# A minibinder on the helices and strands of a Mameliella dehydrogenase

The surface covered by this binder ran from a group of helices, across several largely hydrophobic strands, to loops near both ends of the target chain. It belonged to a 3-hydroxyacyl-CoA dehydrogenase family protein from Mameliella. All the structures here were computed rather than measured, so every effect on binding is a prediction too.

The target sequence: MTDPRQISTPAASLPQVESAAVVGAGTMGLGIAMASARGGVPTFLVDTSEDRLTQAMAEATAFFDRSLAKGKLTPEARDAAVTNIRTTTRLDALAGTDLVIEAIFEDMEAKAALIGELDRVCGQETILASNTSPLSITRIGAHSTRPKGWSACISACPPS

The starting binder, 89 residues long: DLGLGPILLKYDEEKKTISVALIFFFIDEDGLPAMLQIPPREIPFDDPEEFLDKVIEAAKEMVDAMHKEHPDLKEAKKIAEKFFEQLEQ

Predicted starting complex, target first:
Amino acid sequence: MTDPRQISTPAASLPQVESAAVVGAGTMGLGIAMASARGGVPTFLVDTSEDRLTQAMAEATAFFDRSLAKGKLTPEARDAAVTNIRTTTRLDALAGTDLVIEAIFEDMEAKAALIGELDRVCGQETILASNTSPLSITRIGAHSTRPKGWSACISACPPS
Amino acid sequence: DLGLGPILLKYDEEKKTISVALIFFFIDEDGLPAMLQIPPREIPFDDPEEFLDKVIEAAKEMVDAMHKEHPDLKEAKKIAEKFFEQLEQ
């Protein structure tokens, strides 16, 4: 008799995100990567510019160091958060990632091209999310483009 | 301000259900970037015209349950409420 509490159900359960990537190292993308990394999720930060990635990592490190100095982080939490952010300029490094978030400029043509490339490079298990209009939830629910994968809409918070 | 209210959806054609999960990226009370993953909920889905309403209803219930368990996560609740307002327009 199979124990109903130990069900091996391959495609039916919702995953907890254990690895992430953020494409676009602007202010929004860096913030998402920092949040994910501090949350204990190894995160790639991706941008076409090596200089931007170097600057973004310096900004993140300085931010966490200031938070440590204010007593808002322990040294262990600061180290973990920094270590959980890795940078790359290559999209093919994102194969096997649980969640990939597009956070580039609001340029619909560029966003569409990027999502198409990510769809090609990432496996069907990878959740692809775009930082776009909240109305994309309706489109995702009505027109799933990944037959076995999750559909996601990640919207920027409205201006506060 | 980081405030993202991501909704993850998966449709199960055999069960006629949608699974809904929420992941928030926000700035917490200490001014630090934070991530919260809310365990998924499965809802019935047999009428495409009710899709958005059912997803929003489930998401609001999931946020309310999160807030009861973690009342200190006020910023995540604020972000979710703003996100739901935009979806309902």

Each variant was built on the best design so far, which I'll call the template, and compared with it.

## The binder's sheet and the target's helices

Let's begin with D28Y. Asp28, in the binder's second strand, formed a salt bridge with the target's Arg38. After this mutation, the binder was predicted to bind more loosely. Tyr28 found no lasting partner, and the bridge from binder Asp30 to target Lys72 also disappeared. A neutral ring was probably a poor substitute for a carboxylate beside these positive charges.

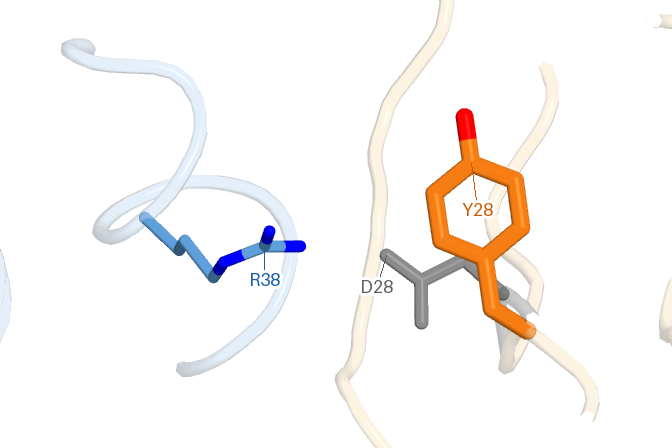
D28Y beside target Arg38, with the old side chain in gray, the new one in orange and the target in blue. Dashes in these pictures mark polar contacts in a single prediction; the text follows the consensus of the predictions, so the two can differ.

Next we looked at V20I, in the same strand, where valine only grazed the target's Leu14. The prediction was about the same binding, so the template stayed. Ile20 made no stable contact, suggesting that the extra carbon had little to reach.

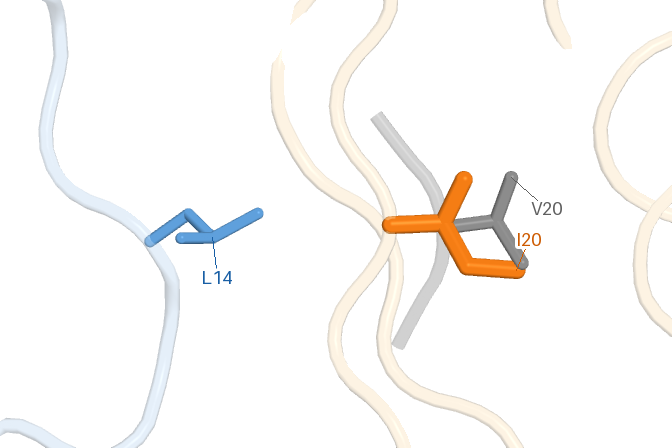
V20I near target Leu14.

I7L and P33A came together. Ile7, in the binder's first strand, brushed target Ala152 and Cys153. Pro33, in its third, rested against target Met34, Ala35, Phe63 and Phe64, with a backbone hydrogen bond to Arg38. With this pair, the modelled hold loosened greatly. The binder shifted, and its Leu7 met target Ile137 and paired backbones with Cys153, while its Ala33 touched only target Arg38 and Phe63. This variant alone could not separate the two mutations.

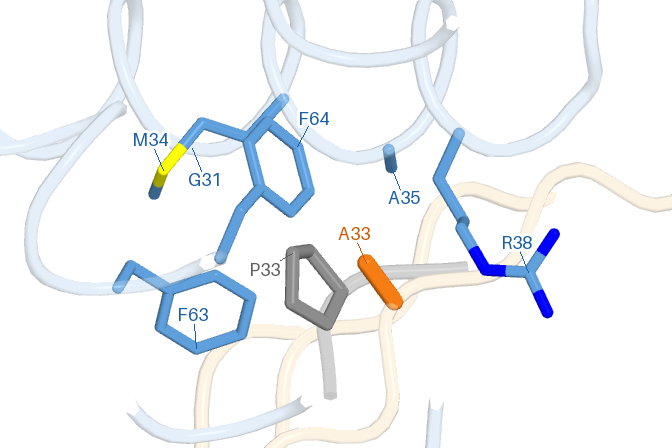
P33A, from the double mutant, among target Met34, Ala35, Arg38, Phe63 and Phe64.

What about P33A alone, replacing that same proline against the target's helices? This binder was expected to bind far less avidly than the template. Alanine again lost target Met34, Ala35 and Phe64, and binder Asp28 again lost its bridge to target Arg38. So P33A was enough for a large loss, probably because the proline ring both filled this hollow and steadied the nearby backbone.

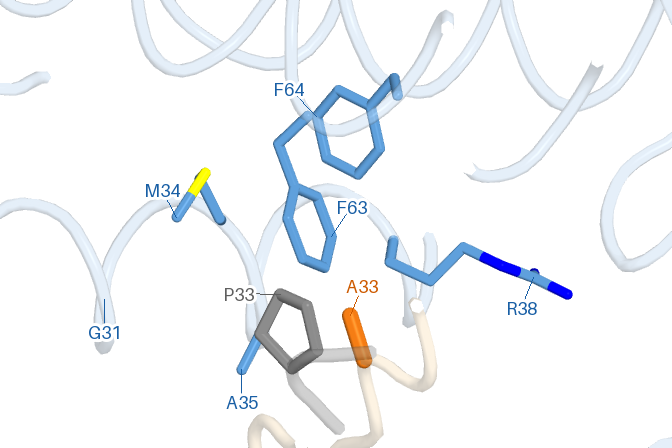
P33A alone, with target Met34, Ala35, Arg38, Phe63 and Phe64.

## The target's terminal loops and hydrophobic face

K82E reversed a charge in the binder's second helix, where lysine lightly touched target Cys157, Pro158 and Ser160. After the mutation, predicted binding was much as before, and it was not kept. Glu82 had no steady partner, so charge seemed to matter little here.

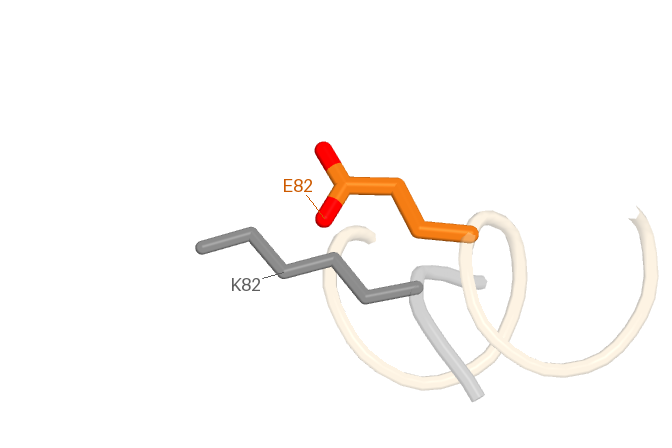
K82E, with the old binder laid onto the new pose and no target residue close enough to draw.

Then we looked at L8K, in the binder's first strand, where leucine lay against target Ile127. The prediction was reduced binding. Lys8 still reached Ile127, and even added contact with target Leu14 and a hydrogen bond to the backbone of Pro15. The cost of putting a charge among hydrophobic side chains may have outweighed those gains.

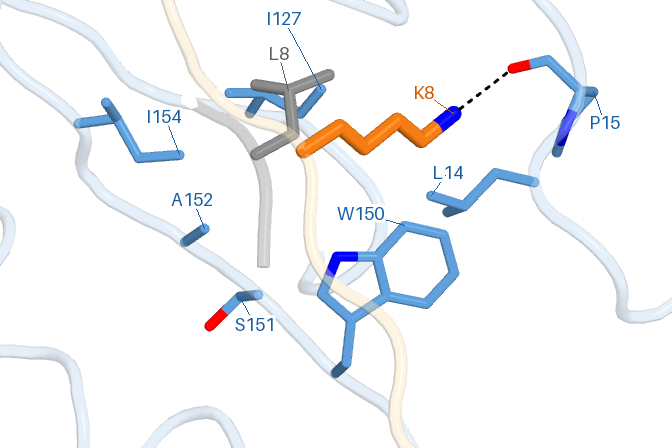
L8K with target Leu14, Pro15 and Ile127.

P33F and F51Y changed the proline facing the target's helices and a phenylalanine in the binder's first helix that skimmed target Ile137. With both, the computed hold weakened sharply. The binder could not be placed reliably, so I have no new contacts to describe. A phenyl ring may have been too bulky for the proline's site, though neither mutation was tested alone.

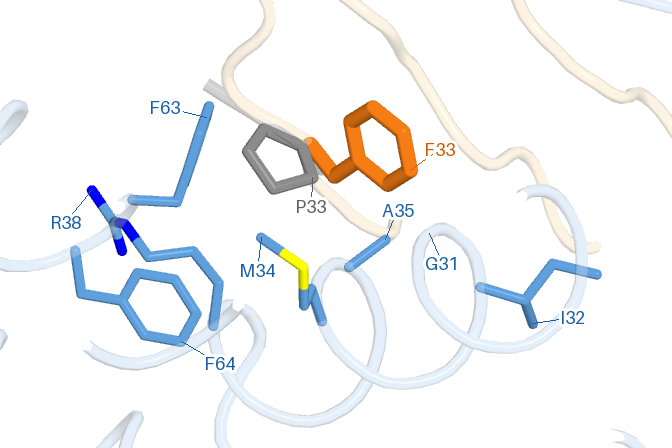
P33F with target Met34, Ala35, Arg38, Phe63 and Phe64.

L4A and L87A shortened two binder leucines: Leu4, in the first strand against target Ser155, and Leu87, in the second helix against target Pro134. This variant was expected to bind less avidly than the template. The pose moved, and although Ala87 kept its partner, Ala4 only grazed target Ile154, Ser155 and Cys157. Lost hydrophobic packing at either position could have been responsible.

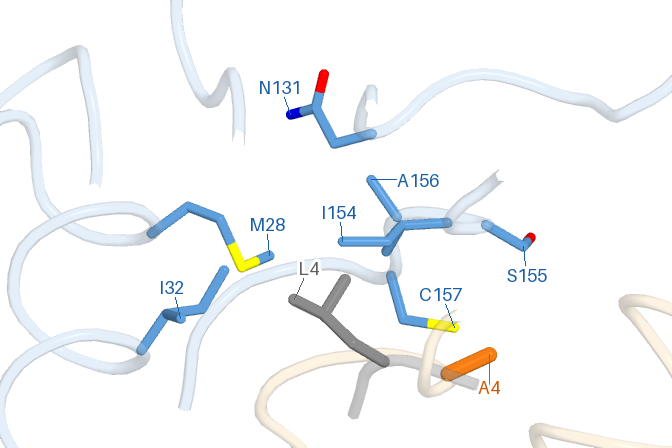
L4A near target Ile32, Ile154, Ser155 and Cys157.

F25M was also paired with F51Y. Phe25, in the binder's second strand, sat against target Ile32, Ala35, Ser36 and Ile101, while binder Phe51 just reached target Ile137. After these mutations, the binder was predicted to bind more loosely. Met25 kept only target Ile32 and Ala35, and Tyr51 had no persistent contact. Methionine plausibly covered the patch less well than a ring, but the tyrosine may have contributed.

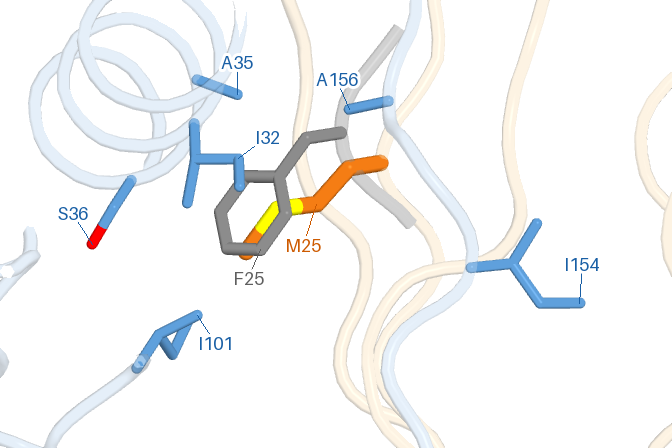
F25M facing target Ile32, Ala35, Ser36 and Ile101.

We then looked at L8V with P40E. Binder Leu8 touched target Ile127, and Pro40, in a binder loop, touched target Leu14. The predicted call was essentially no change, leaving the starting design as the template. Val8 retained Ile127, and Glu40 lay along target Ser13 and Leu14, so both replacements apparently preserved enough packing.

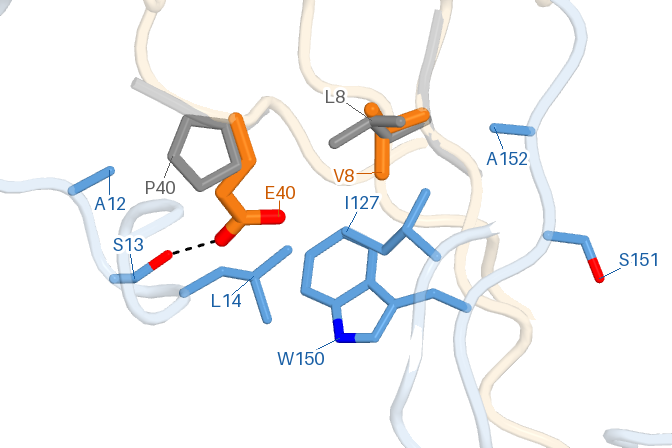
L8V and P40E with target Ser13, Leu14 and Ile127.

## The paired strands and their flanks

P6Q changed a proline in the binder's first strand that made only glancing contact with target Cys153 and Ile154. With this mutation, the modelled hold tightened greatly, and the variant became the template. Gln6 settled against target Cys153 and Ser155, binder Gly5 gained a backbone hydrogen bond with target Ala156, and binder Leu8 reached target Cys153. Proline lacks an amide hydrogen and restricts the backbone, so replacing it probably let the strands pair more regularly, although glutamine's own packing may have helped.

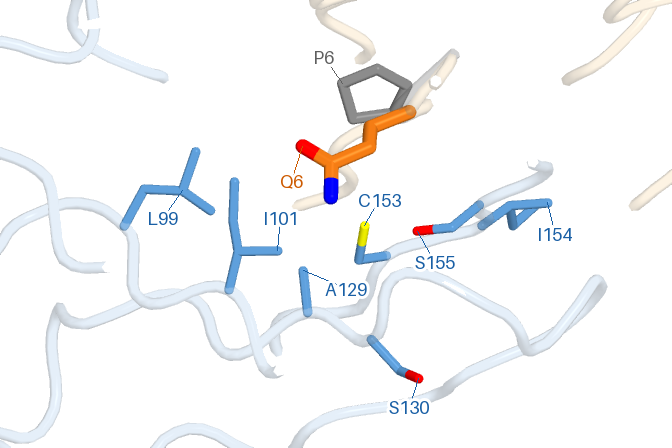
P6Q with target Ile101, Cys153, Ile154 and Ser155.

On that template came L9V and D28Y. Binder Leu9 paired backbones with target Ala152 and leaned on Ala152 and Ile154, while binder Asp28 bridged to target Arg5 and Arg38. The variant was expected to bind far less avidly than the template. Val9 kept the hydrogen bond but lost the packing, and Tyr28 traded the salt bridges for contact with target Pro4. D28Y had already been unfavorable alone, and the shorter valine may have added to the cost.

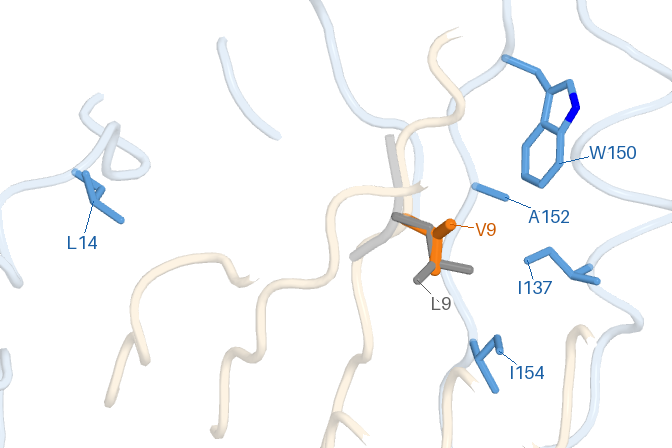
L9V near target Trp150, Ala152 and Ile154.

F51L and Q86M took us to the binder's helices, where Phe51 now rested on target Trp150 and Gln86 on target Ala156. After these mutations, the binder was predicted to bind tighter, and both joined P6Q in the template. Leu51 kept Trp150, while Met86 stretched along target Ala156, Cys157, Pro158 and Pro159. A flexible, nonpolar side chain plausibly suited that proline-rich end, but no variant isolated either mutation.

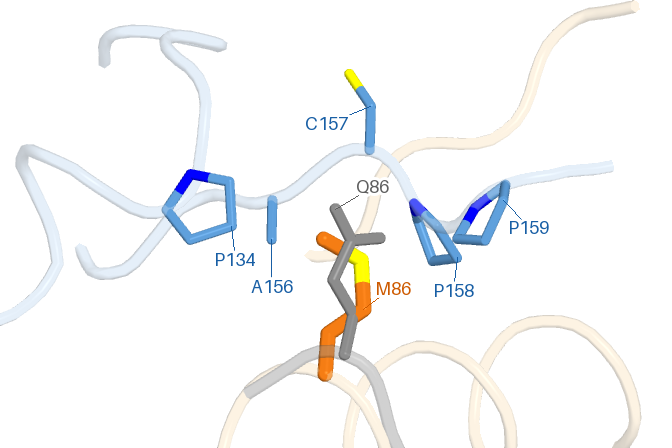
Q86M beside target Ala156, Cys157, Pro158 and Pro159.

Next we looked at L32W with I79W. Leu32, in the binder's third strand, lay among target Arg38, Ser67, Lys72 and Leu73, and Ile79, in its second helix, touched target Pro158. The prediction was greatly reduced binding. Trp32 reached target Phe63 and Phe64 but lost Lys72, and Trp79 had no stable partner. Binder Leu4 and Ile7 also lost target Ala156 and Ile154, respectively, hinting that one or both large rings disturbed the fit.

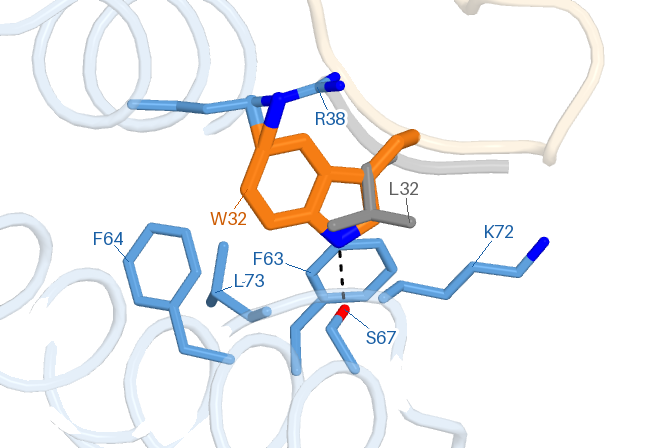
L32W among target Arg38, Phe63, Phe64, Ser67, Lys72 and Leu73.

L8M returned to the binder's first strand, where leucine now contacted target Ile127 and Cys153. With methionine, the computed hold was about unchanged, and leucine stayed. Met8 kept Ile127 and exchanged Cys153 for target Val17. Taken with valine and lysine, this suggested that nonpolar character mattered more here than exact shape.

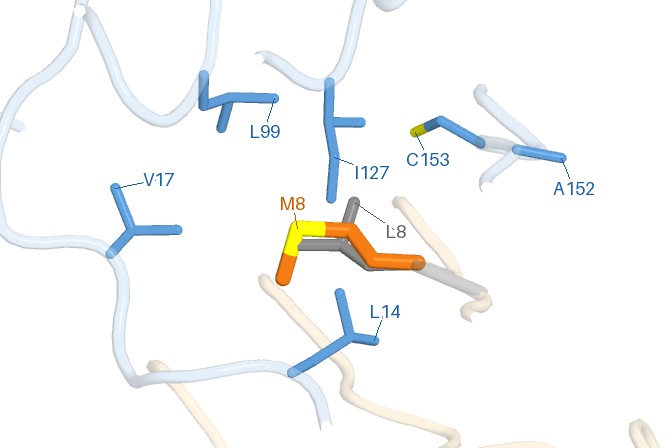
L8M with target Val17, Ile127 and Cys153.

L4F replaced a binder leucine that by now touched target Ile32, Ala156 and Cys157. This binder was expected to bind less avidly than the template. Phe4 kept Ile32 and Cys157 but lost Ala156, perhaps because a flat, rigid ring fitted the space less closely than leucine.

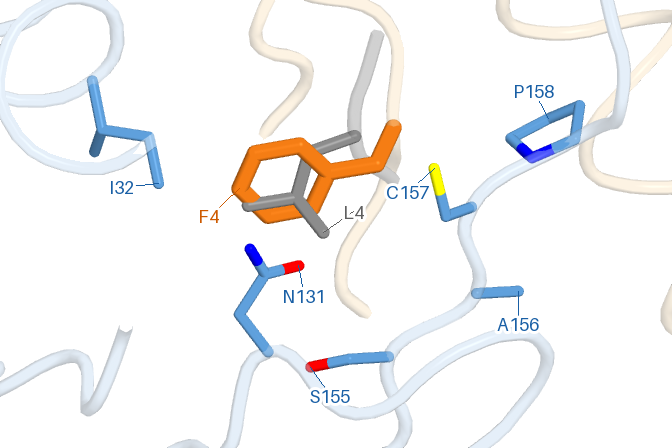
L4F with target Ile32, Ala156 and Cys157.

## The whole interface

The best design carried P6Q, F51L and Q86M. It was predicted to bind far better than the start, and its interface was modelled with confidence.

Its sequence: DLGLGQILLKYDEEKKTISVALIFFFIDEDGLPAMLQIPPREIPFDDPEELLDKVIEAAKEMVDAMHKEHPDLKEAKKIAEKFFEMLEQ

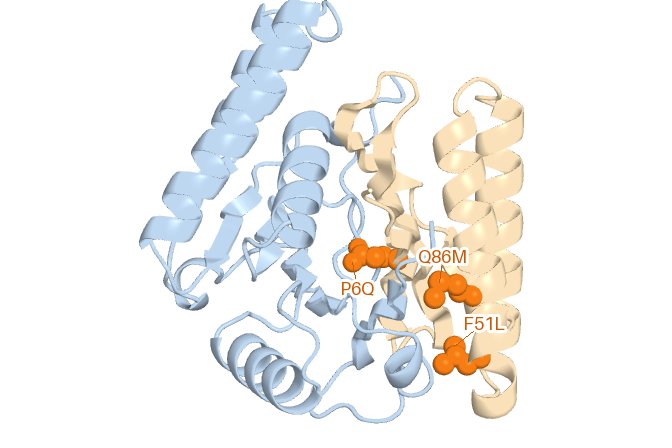
The final complex, with the target in pale blue, the binder in pale orange and the side chains that differ from the start as orange spheres.

So what did this target want? The predictions favored a first binder strand that paired backbones with the target from Trp150 to Ala156, with glutamine rather than proline at position 6. Along that strand, they favored leucine at 4, probably leucine at 9, and a nonpolar side chain at 8.

Against the target's helices, they favored the binder's compact Pro33 and an acidic Asp28 facing target Arg38, with binder Asp30 bridging to target Lys72. Evidence from paired mutations, which was less direct, supported the binder's aromatic Phe25 and its medium-sized, nonpolar Leu32, Leu51, Ile79 and Met86.

The predictions argued against lysine at binder position 8, alanine at 33 and aromatic rings at 4 or 28, and more tentatively against large rings at 32, 33 and 79. Proline made the general point well: it was favored where it nestled against the target's helices, and disfavored in the strand that paired with the target's backbone.